A helical minibinder against a Hymenobacter LprI domain protein

The target was a lysozyme inhibitor LprI N-terminal domain-containing protein from Hymenobacter, represented by this sequence: MMSRATTLTRALAERIQFNEAQFIAVKQLHLNMLTERRDLEILLNGASAEERDTQLSWAQQRYESELMFLLKPQQLVAYQALRTNLTAHRVK

The starting design was a minibinder of 67 residues: QETKADKEDLAKDKKLNAKDAKVEAKLEAKGGKAAAKEIKAIKIPRQLRKLLRLHRKRRRRFRRSLQ

Predicted complex (target, then binder):
């Protein structure tokens, strides 16, 4: 989980310049997001695919809201461009 | 470290859990495979509510740590 959080944070840091405090916060955010997704996948293994997809979609939205909260306006522009053209790794 | 919002979330969960417990007790009294399936269908939403509440609490704590 922590190594995956670091990988996600480094990948994002290649596109958005983070200061040290931001990097630490974004890494923690990625760890929290991966933990929430894992917990949801475990709990919803016995649920419908529709319910699982709904909950994971809402979890993704919560993560994106928190990430945007951590970014300065100029960084938000870079993030939005990345989101629209993202061919990046799937998070697991 | 609980906030007012954390306490309100827990109170809502306790009310819903009590309602679910009454339904579960009636189903347990009926018994059988159909009742067991319905009990399972109640437990997943209950567990989901608790999970989401705990992650909301963590998010609130994380946000406070940024200030």
């Amino acid at each position: 989980m922590m190594s995956r959080a670091t990988t996600l944070t480094r990948a994002l840091a290649e596109r958005i310049q983070f200061n040290e405090a931001q990097f630490i916060a974004v890494k923690q955010l990625h760890l929290n997001m991966l933990t929430e997704r894992r917990d949801l996948e475990i709990l919803l293994n016995g649920a419908s695919a529709e319910e699982r997809d709904t909950q994971l979609s809402w979890a993704q939205q919560r993560y994106e809201s928190e990430l945007m909260f951590l970014l300065k306006p100029q960084q938000l522009v870079a993030y939005q461009a990345l989101r629209t053209n993202l061919t990046a790794h799937r998070v697991k | 470290q609980e906030t007012k919002a954390d306490k309100e979330d827990l109170a809502k969960d306790k009310k819903l859990n009590a309602k679910d417990a009454k339904v579960e007790a009636k189903l347990e009294a009926k018994g059988g495979k159909a009742a067991a399936k319905e009990i399972k269908a109640i437990k997943i939403p209950r567990q989901l509510r608790k999970l989401l509440r705990l992650h909301r609490k963590r998010r609130r704590r994380f946000r406070r740590s940024l200030q």

The site was largely helical. Target L40 and L43 formed a hydrophobic patch at one end, A25, L29, F69 and L70 formed another at the opposite end, and the acidic E36, D39 and E66 lay between them, along with R62. The binder laid its second helix across this surface, from Q47 to L66. All structures and binding changes described here were computational predictions, with nothing measured. Each mutant was made from, and compared with, the best design so far, called the reference.

The first mutation was R63H. Binder R63 rested against target E66 and F69 and formed a salt bridge with the glutamate. The modelled interface was essentially unchanged, and the starting design remained the reference. Histidine kept only the F69 contact, while binder L66 lost its own contact with that ring. Binder R59 took up a salt bridge to target E66, which may have compensated.

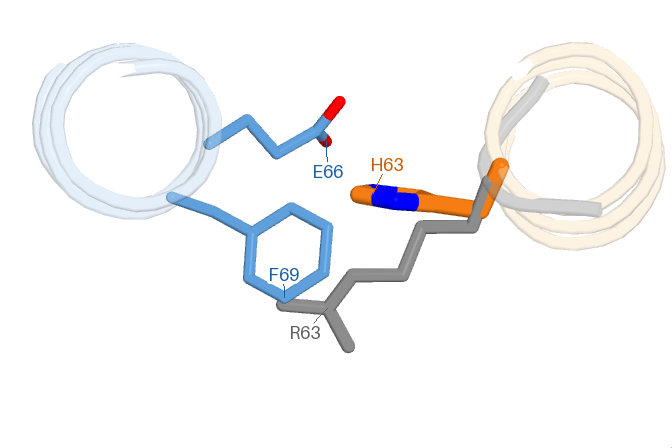
R63H beside target E66 and F69, with the old side chain in gray, the new one in orange and target residues in blue. The close-ups each come from a single predicted structure, whose polar contacts are dashed; the discussion ignores those that don't recur across predictions.

R63K put a different base in the same place beside target E66 and F69. Again the modelled interface held level, and the mutation was not kept. Lysine made no persistent contact with the target, suggesting that the salt bridge from this position was dispensable.

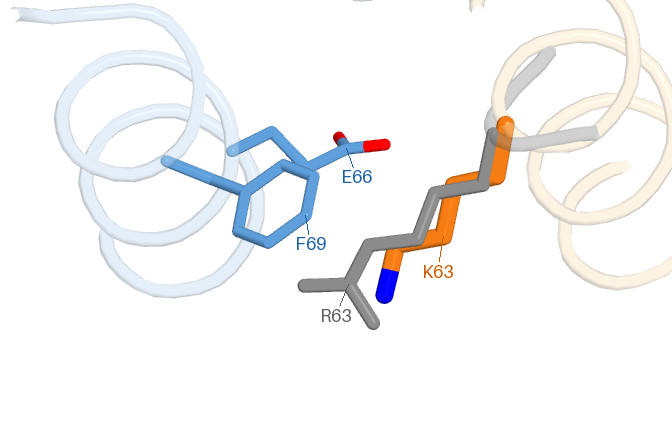
R63K with target E66 and F69.

H55R replaced a binder histidine that lay against target T35 and E36 and hydrogen-bonded to D39. The modelled interface deteriorated sharply, and histidine stayed. The mutant could not be placed reliably on the target. Although arginine would seem to suit acidic neighbors, the compact shape and hydrogen-bonding geometry of the ring probably mattered more than charge.

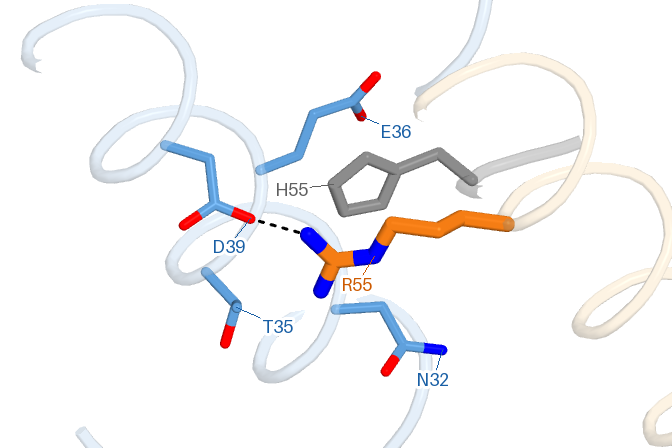
H55R with target N32, T35, E36 and D39.

In Q47F, an aromatic ring took the place of the binder glutamine that touched target L43. A large deterioration of the modelled interface followed, and the mutant was set aside. Its binding arrangement was uncertain, so no new contacts could be assigned. A bulky, nonpolar ring may have been hard to accommodate at this edge of the site.

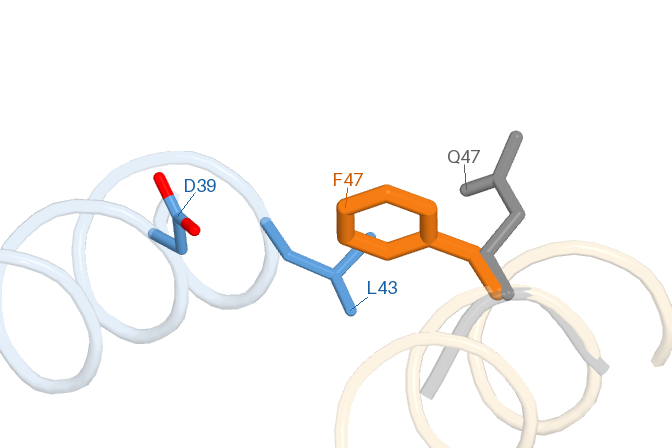
Q47F, overlaid on the pose of the reference, with target D39 and L43.

R59Q removed the charge from a binder arginine that formed a salt bridge with target E36 and lay against E66 and the like-charged R62. The modelled interface deteriorated, so the reference stood. Glutamine only grazed target R62 and E66, while binder H55 shifted its hydrogen bond from target D39 to E36 and lost touch with T35. The bridge to E36 was apparently worth more than any relief from charge repulsion.

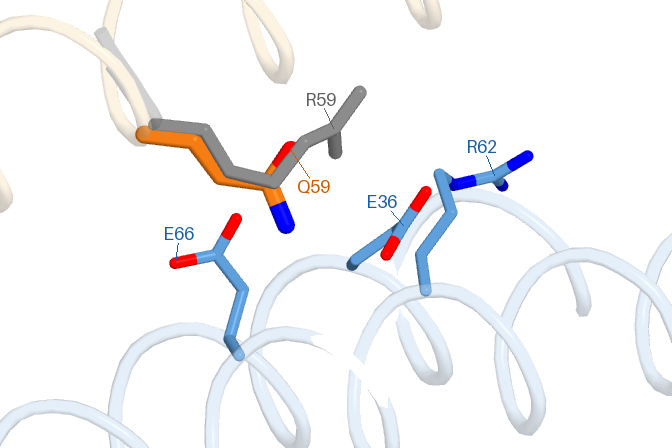
R59Q with target E36, R62 and E66.

L51F enlarged the binder leucine nestled among target D39, L40 and L43. This mutant was dropped because the modelled interface deteriorated severely. No dependable bound structure emerged. The likely reason was steric, since a broad, rigid ring cannot always occupy the space that fits a branched aliphatic chain.

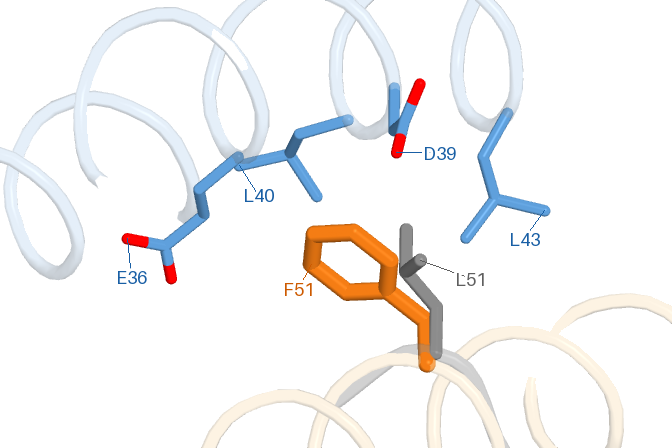
L51F with target E36, D39, L40 and L43.

Q47N shortened the binder amide next to target L43 by one methylene group. The modelled interface neither improved nor deteriorated appreciably, and glutamine was retained. Asparagine still reached L43. Taken with Q47F, this suggested that a modest polar side chain sufficed here, with some freedom in its length.

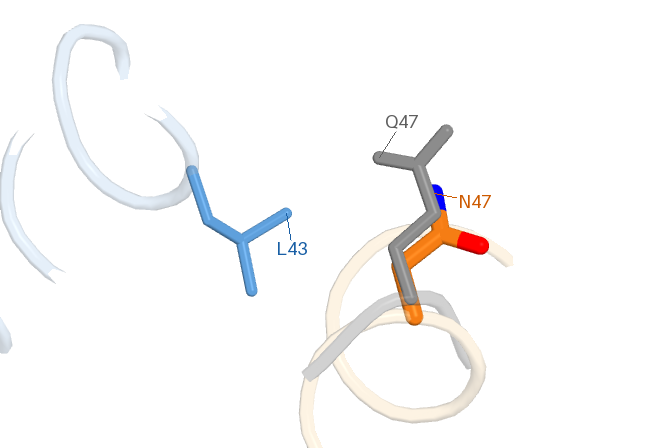
Q47N with target L43.

R58D reversed the charge of a binder residue that touched target N32 and formed a salt bridge with E36. There was little change in the modelled interface, and none to the reference. Aspartate had no lasting target contact. Binder R58 thus appeared to matter less than R59, although both had paired with the same glutamate.

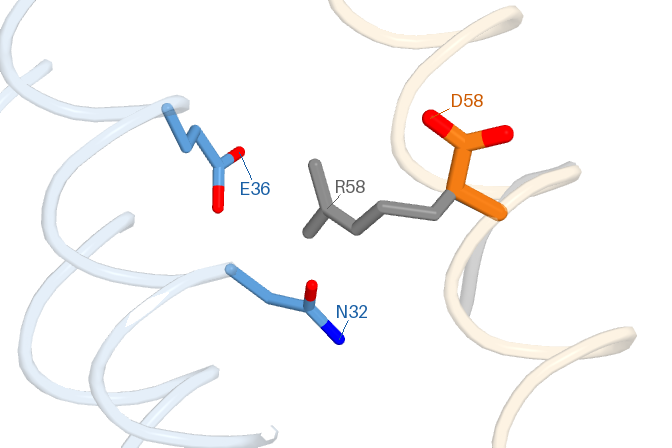
R58D with target N32 and E36.

A41S added a hydroxyl group to a residue of the binder's second helix that had no regular contact with the target. The modelled interface improved, and this mutant became the reference. Serine did not engage the target either, so the contacts did not explain the gain. An indirect effect on the conformation of the helix was one possibility.

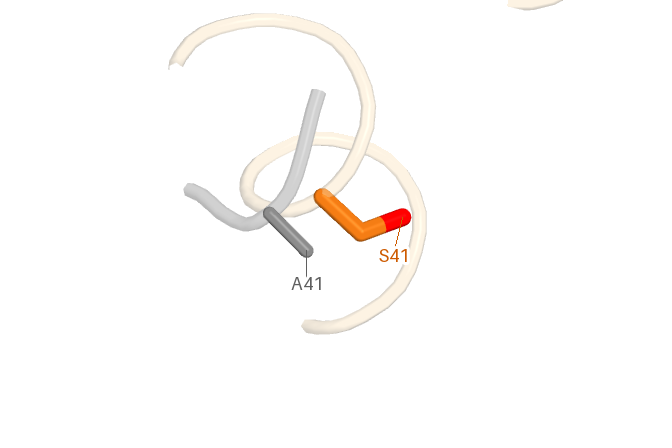
A41S, with no target residue near enough to be drawn.

With S41 now in place, I42V trimmed a methyl group from the adjacent binder residue, which also stood clear of the target. The modelled interface deteriorated, and isoleucine was kept. Valine likewise made no sustained target contact, so the cause may have lain in the binder's own packing.

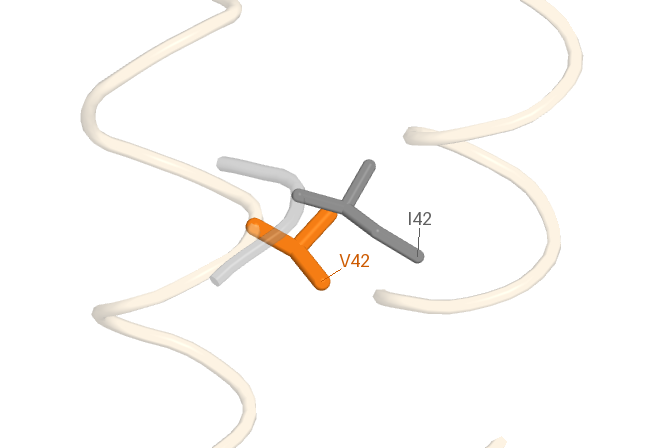
I42V, with no target residue close enough to appear.

L52V shortened a binder leucine that only brushed target E36, L40, Q55 and R62. The deterioration in the modelled interface was large, and the mutation was discarded. Valine lost even those light contacts. Leucine may have filled space at the margin of the interface, and valine, which branches at its beta carbon, is also less favorable in a helix.

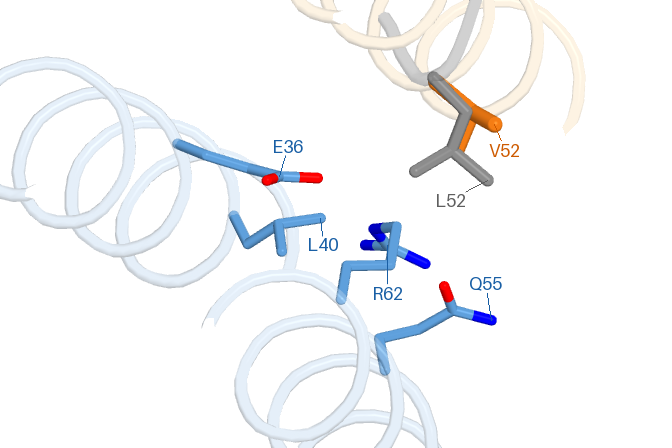
L52V with target E36, L40, Q55 and R62.

R63L placed a hydrocarbon side chain where binder R63 paired with target E66 and leaned on F69. The modelled interface deteriorated greatly, leaving the A41S design as the reference. Leucine kept the F69 contact and binder R59 gained a bridge to target E66, much as in R63H, so these contacts did not account for the different outcome. The position may have needed a polar residue, although histidine and lysine had been tested before A41S was adopted.

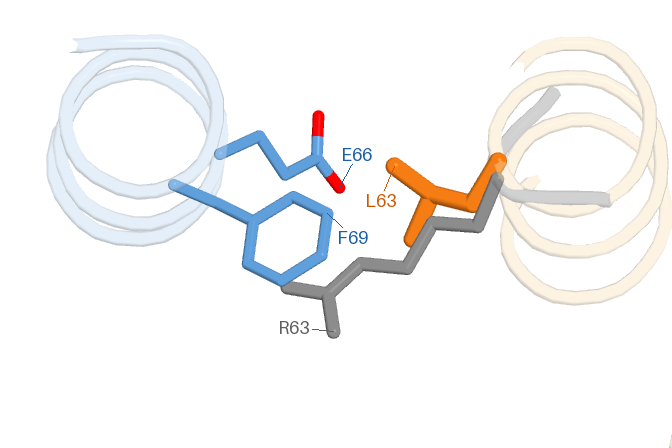
R63L with target E66 and F69.

F62M substituted a flexible thioether for the binder ring that lay against target A25, Q28 and L29. The modelled interface deteriorated, and phenylalanine remained. Methionine reached only L29, and binder L66 lost contact with target F69. The broad ring probably covered this patch more fully than a narrow chain could.

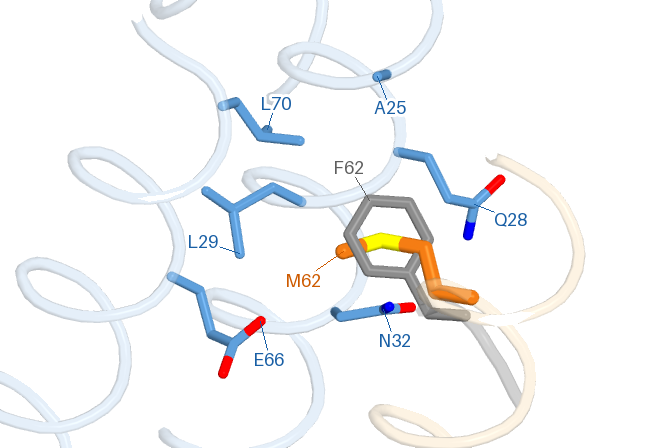
F62M with target A25, Q28, L29, N32, E66 and L70.

L52I exchanged the binder leucine that skimmed target E36, L40, Q55 and R62 for its isomer. The modelled interface deteriorated, though less than with valine, and the reference was unchanged. Isoleucine retained only a glancing contact with Q55. Both replacements were beta-branched, which suggested that the shape of leucine counted as well as its volume.

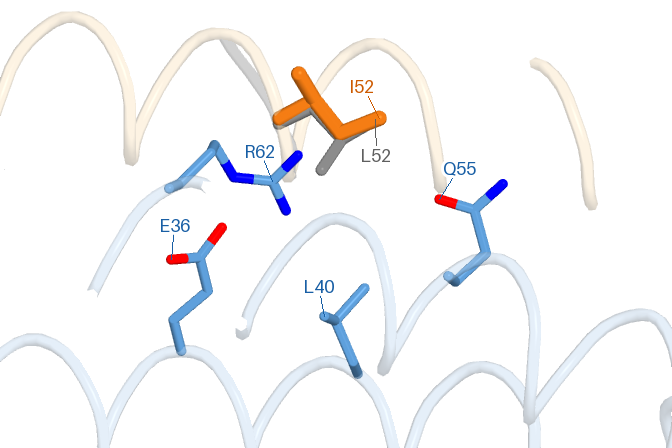
L52I with target E36, L40, Q55 and R62.

H55R was then made in the A41S background, where binder H55 still touched target T35 and E36 and hydrogen-bonded to D39. As before, the modelled interface deteriorated steeply and the mutation was rejected. The mutant again had no trustworthy placement, supporting the inference that arginine fitted this position poorly.

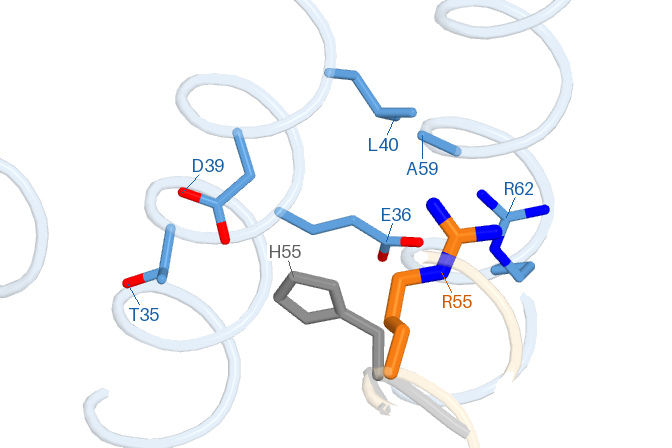
H55R, overlaid on the pose of the reference, with target T35, E36, D39, L40, A59 and R62.

R59K conserved the charge of the binder arginine that bridged to target E36 and touched R62 and E66. The result was a severe deterioration of the modelled interface, and arginine was retained. Lysine lay against E66 and formed a salt bridge there, leaving E36. Since glutamine had also lost the E36 bridge, the reach and geometry of arginine seemed important, though this did not explain why lysine fared worse.

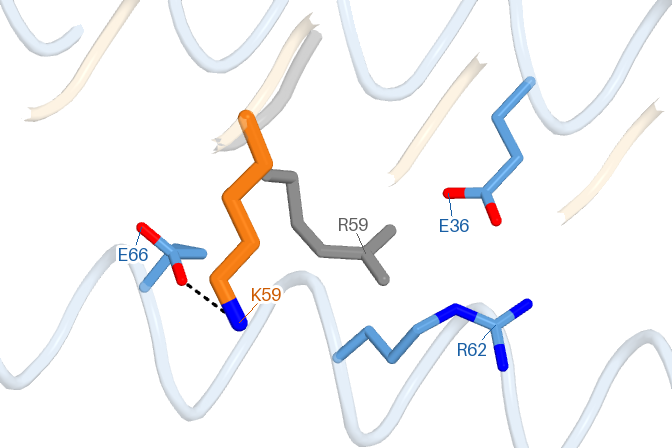
R59K with target E36, R62 and E66.

P45R replaced a proline in the binder's second helix that had no consistent target contact. The modelled interface improved, and the mutation was carried forward. Arginine made no stable contact either, so the benefit was presumably indirect. Proline lacks the backbone amide hydrogen needed for helical hydrogen bonding, and its removal may have steadied the helix just ahead of the binding segment, although a role for the added charge could not be excluded.

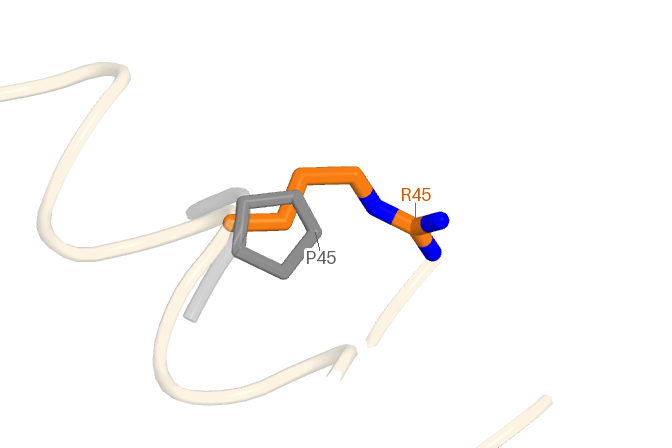
P45R, with no target residue near enough to be shown.

The best design overall was A41S/P45R: QETKADKEDLAKDKKLNAKDAKVEAKLEAKGGKAAAKEIKSIKIRRQLRKLLRLHRKRRRRFRRSLQ

Its modelled interface was greatly improved over the start and was predicted with confidence. The same binder residues met the target, with small adjustments. R58, for example, now lay against target N32 and T35 without its salt bridge to E36.

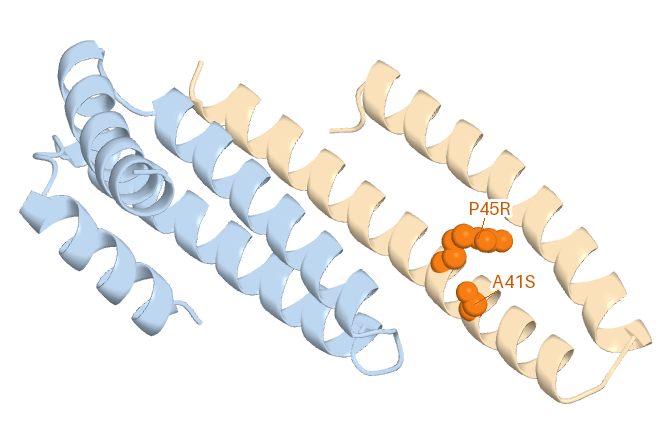
The final complex, with the target in pale blue, the binder in pale orange and the changed side chains S41 and R45 as orange spheres.

For this target, the predictions favored a helix with hydrophobic contacts at both ends and specific polar ones between them. On the binder, that meant leucine at 51 against target L40 and L43, phenylalanine at 62 against A25, Q28 and L29, histidine at 55 bonded to D39, and arginine at 59 paired with E36, with leucine at 52 alongside. Binder L48 and L66 also met the hydrophobic patches but were never varied. Binder position 47 accepted either amide, 58 tolerated charge reversal, and 63 accepted arginine, lysine or histidine. The predictions disfavored phenylalanine at 47 or 51, beta-branching at 52, arginine at 55, glutamine or lysine at 59, methionine at 62 and leucine at 63. Away from the binding face, where both gains arose, they favored serine at 41, isoleucine over valine at 42, and arginine in place of proline at 45.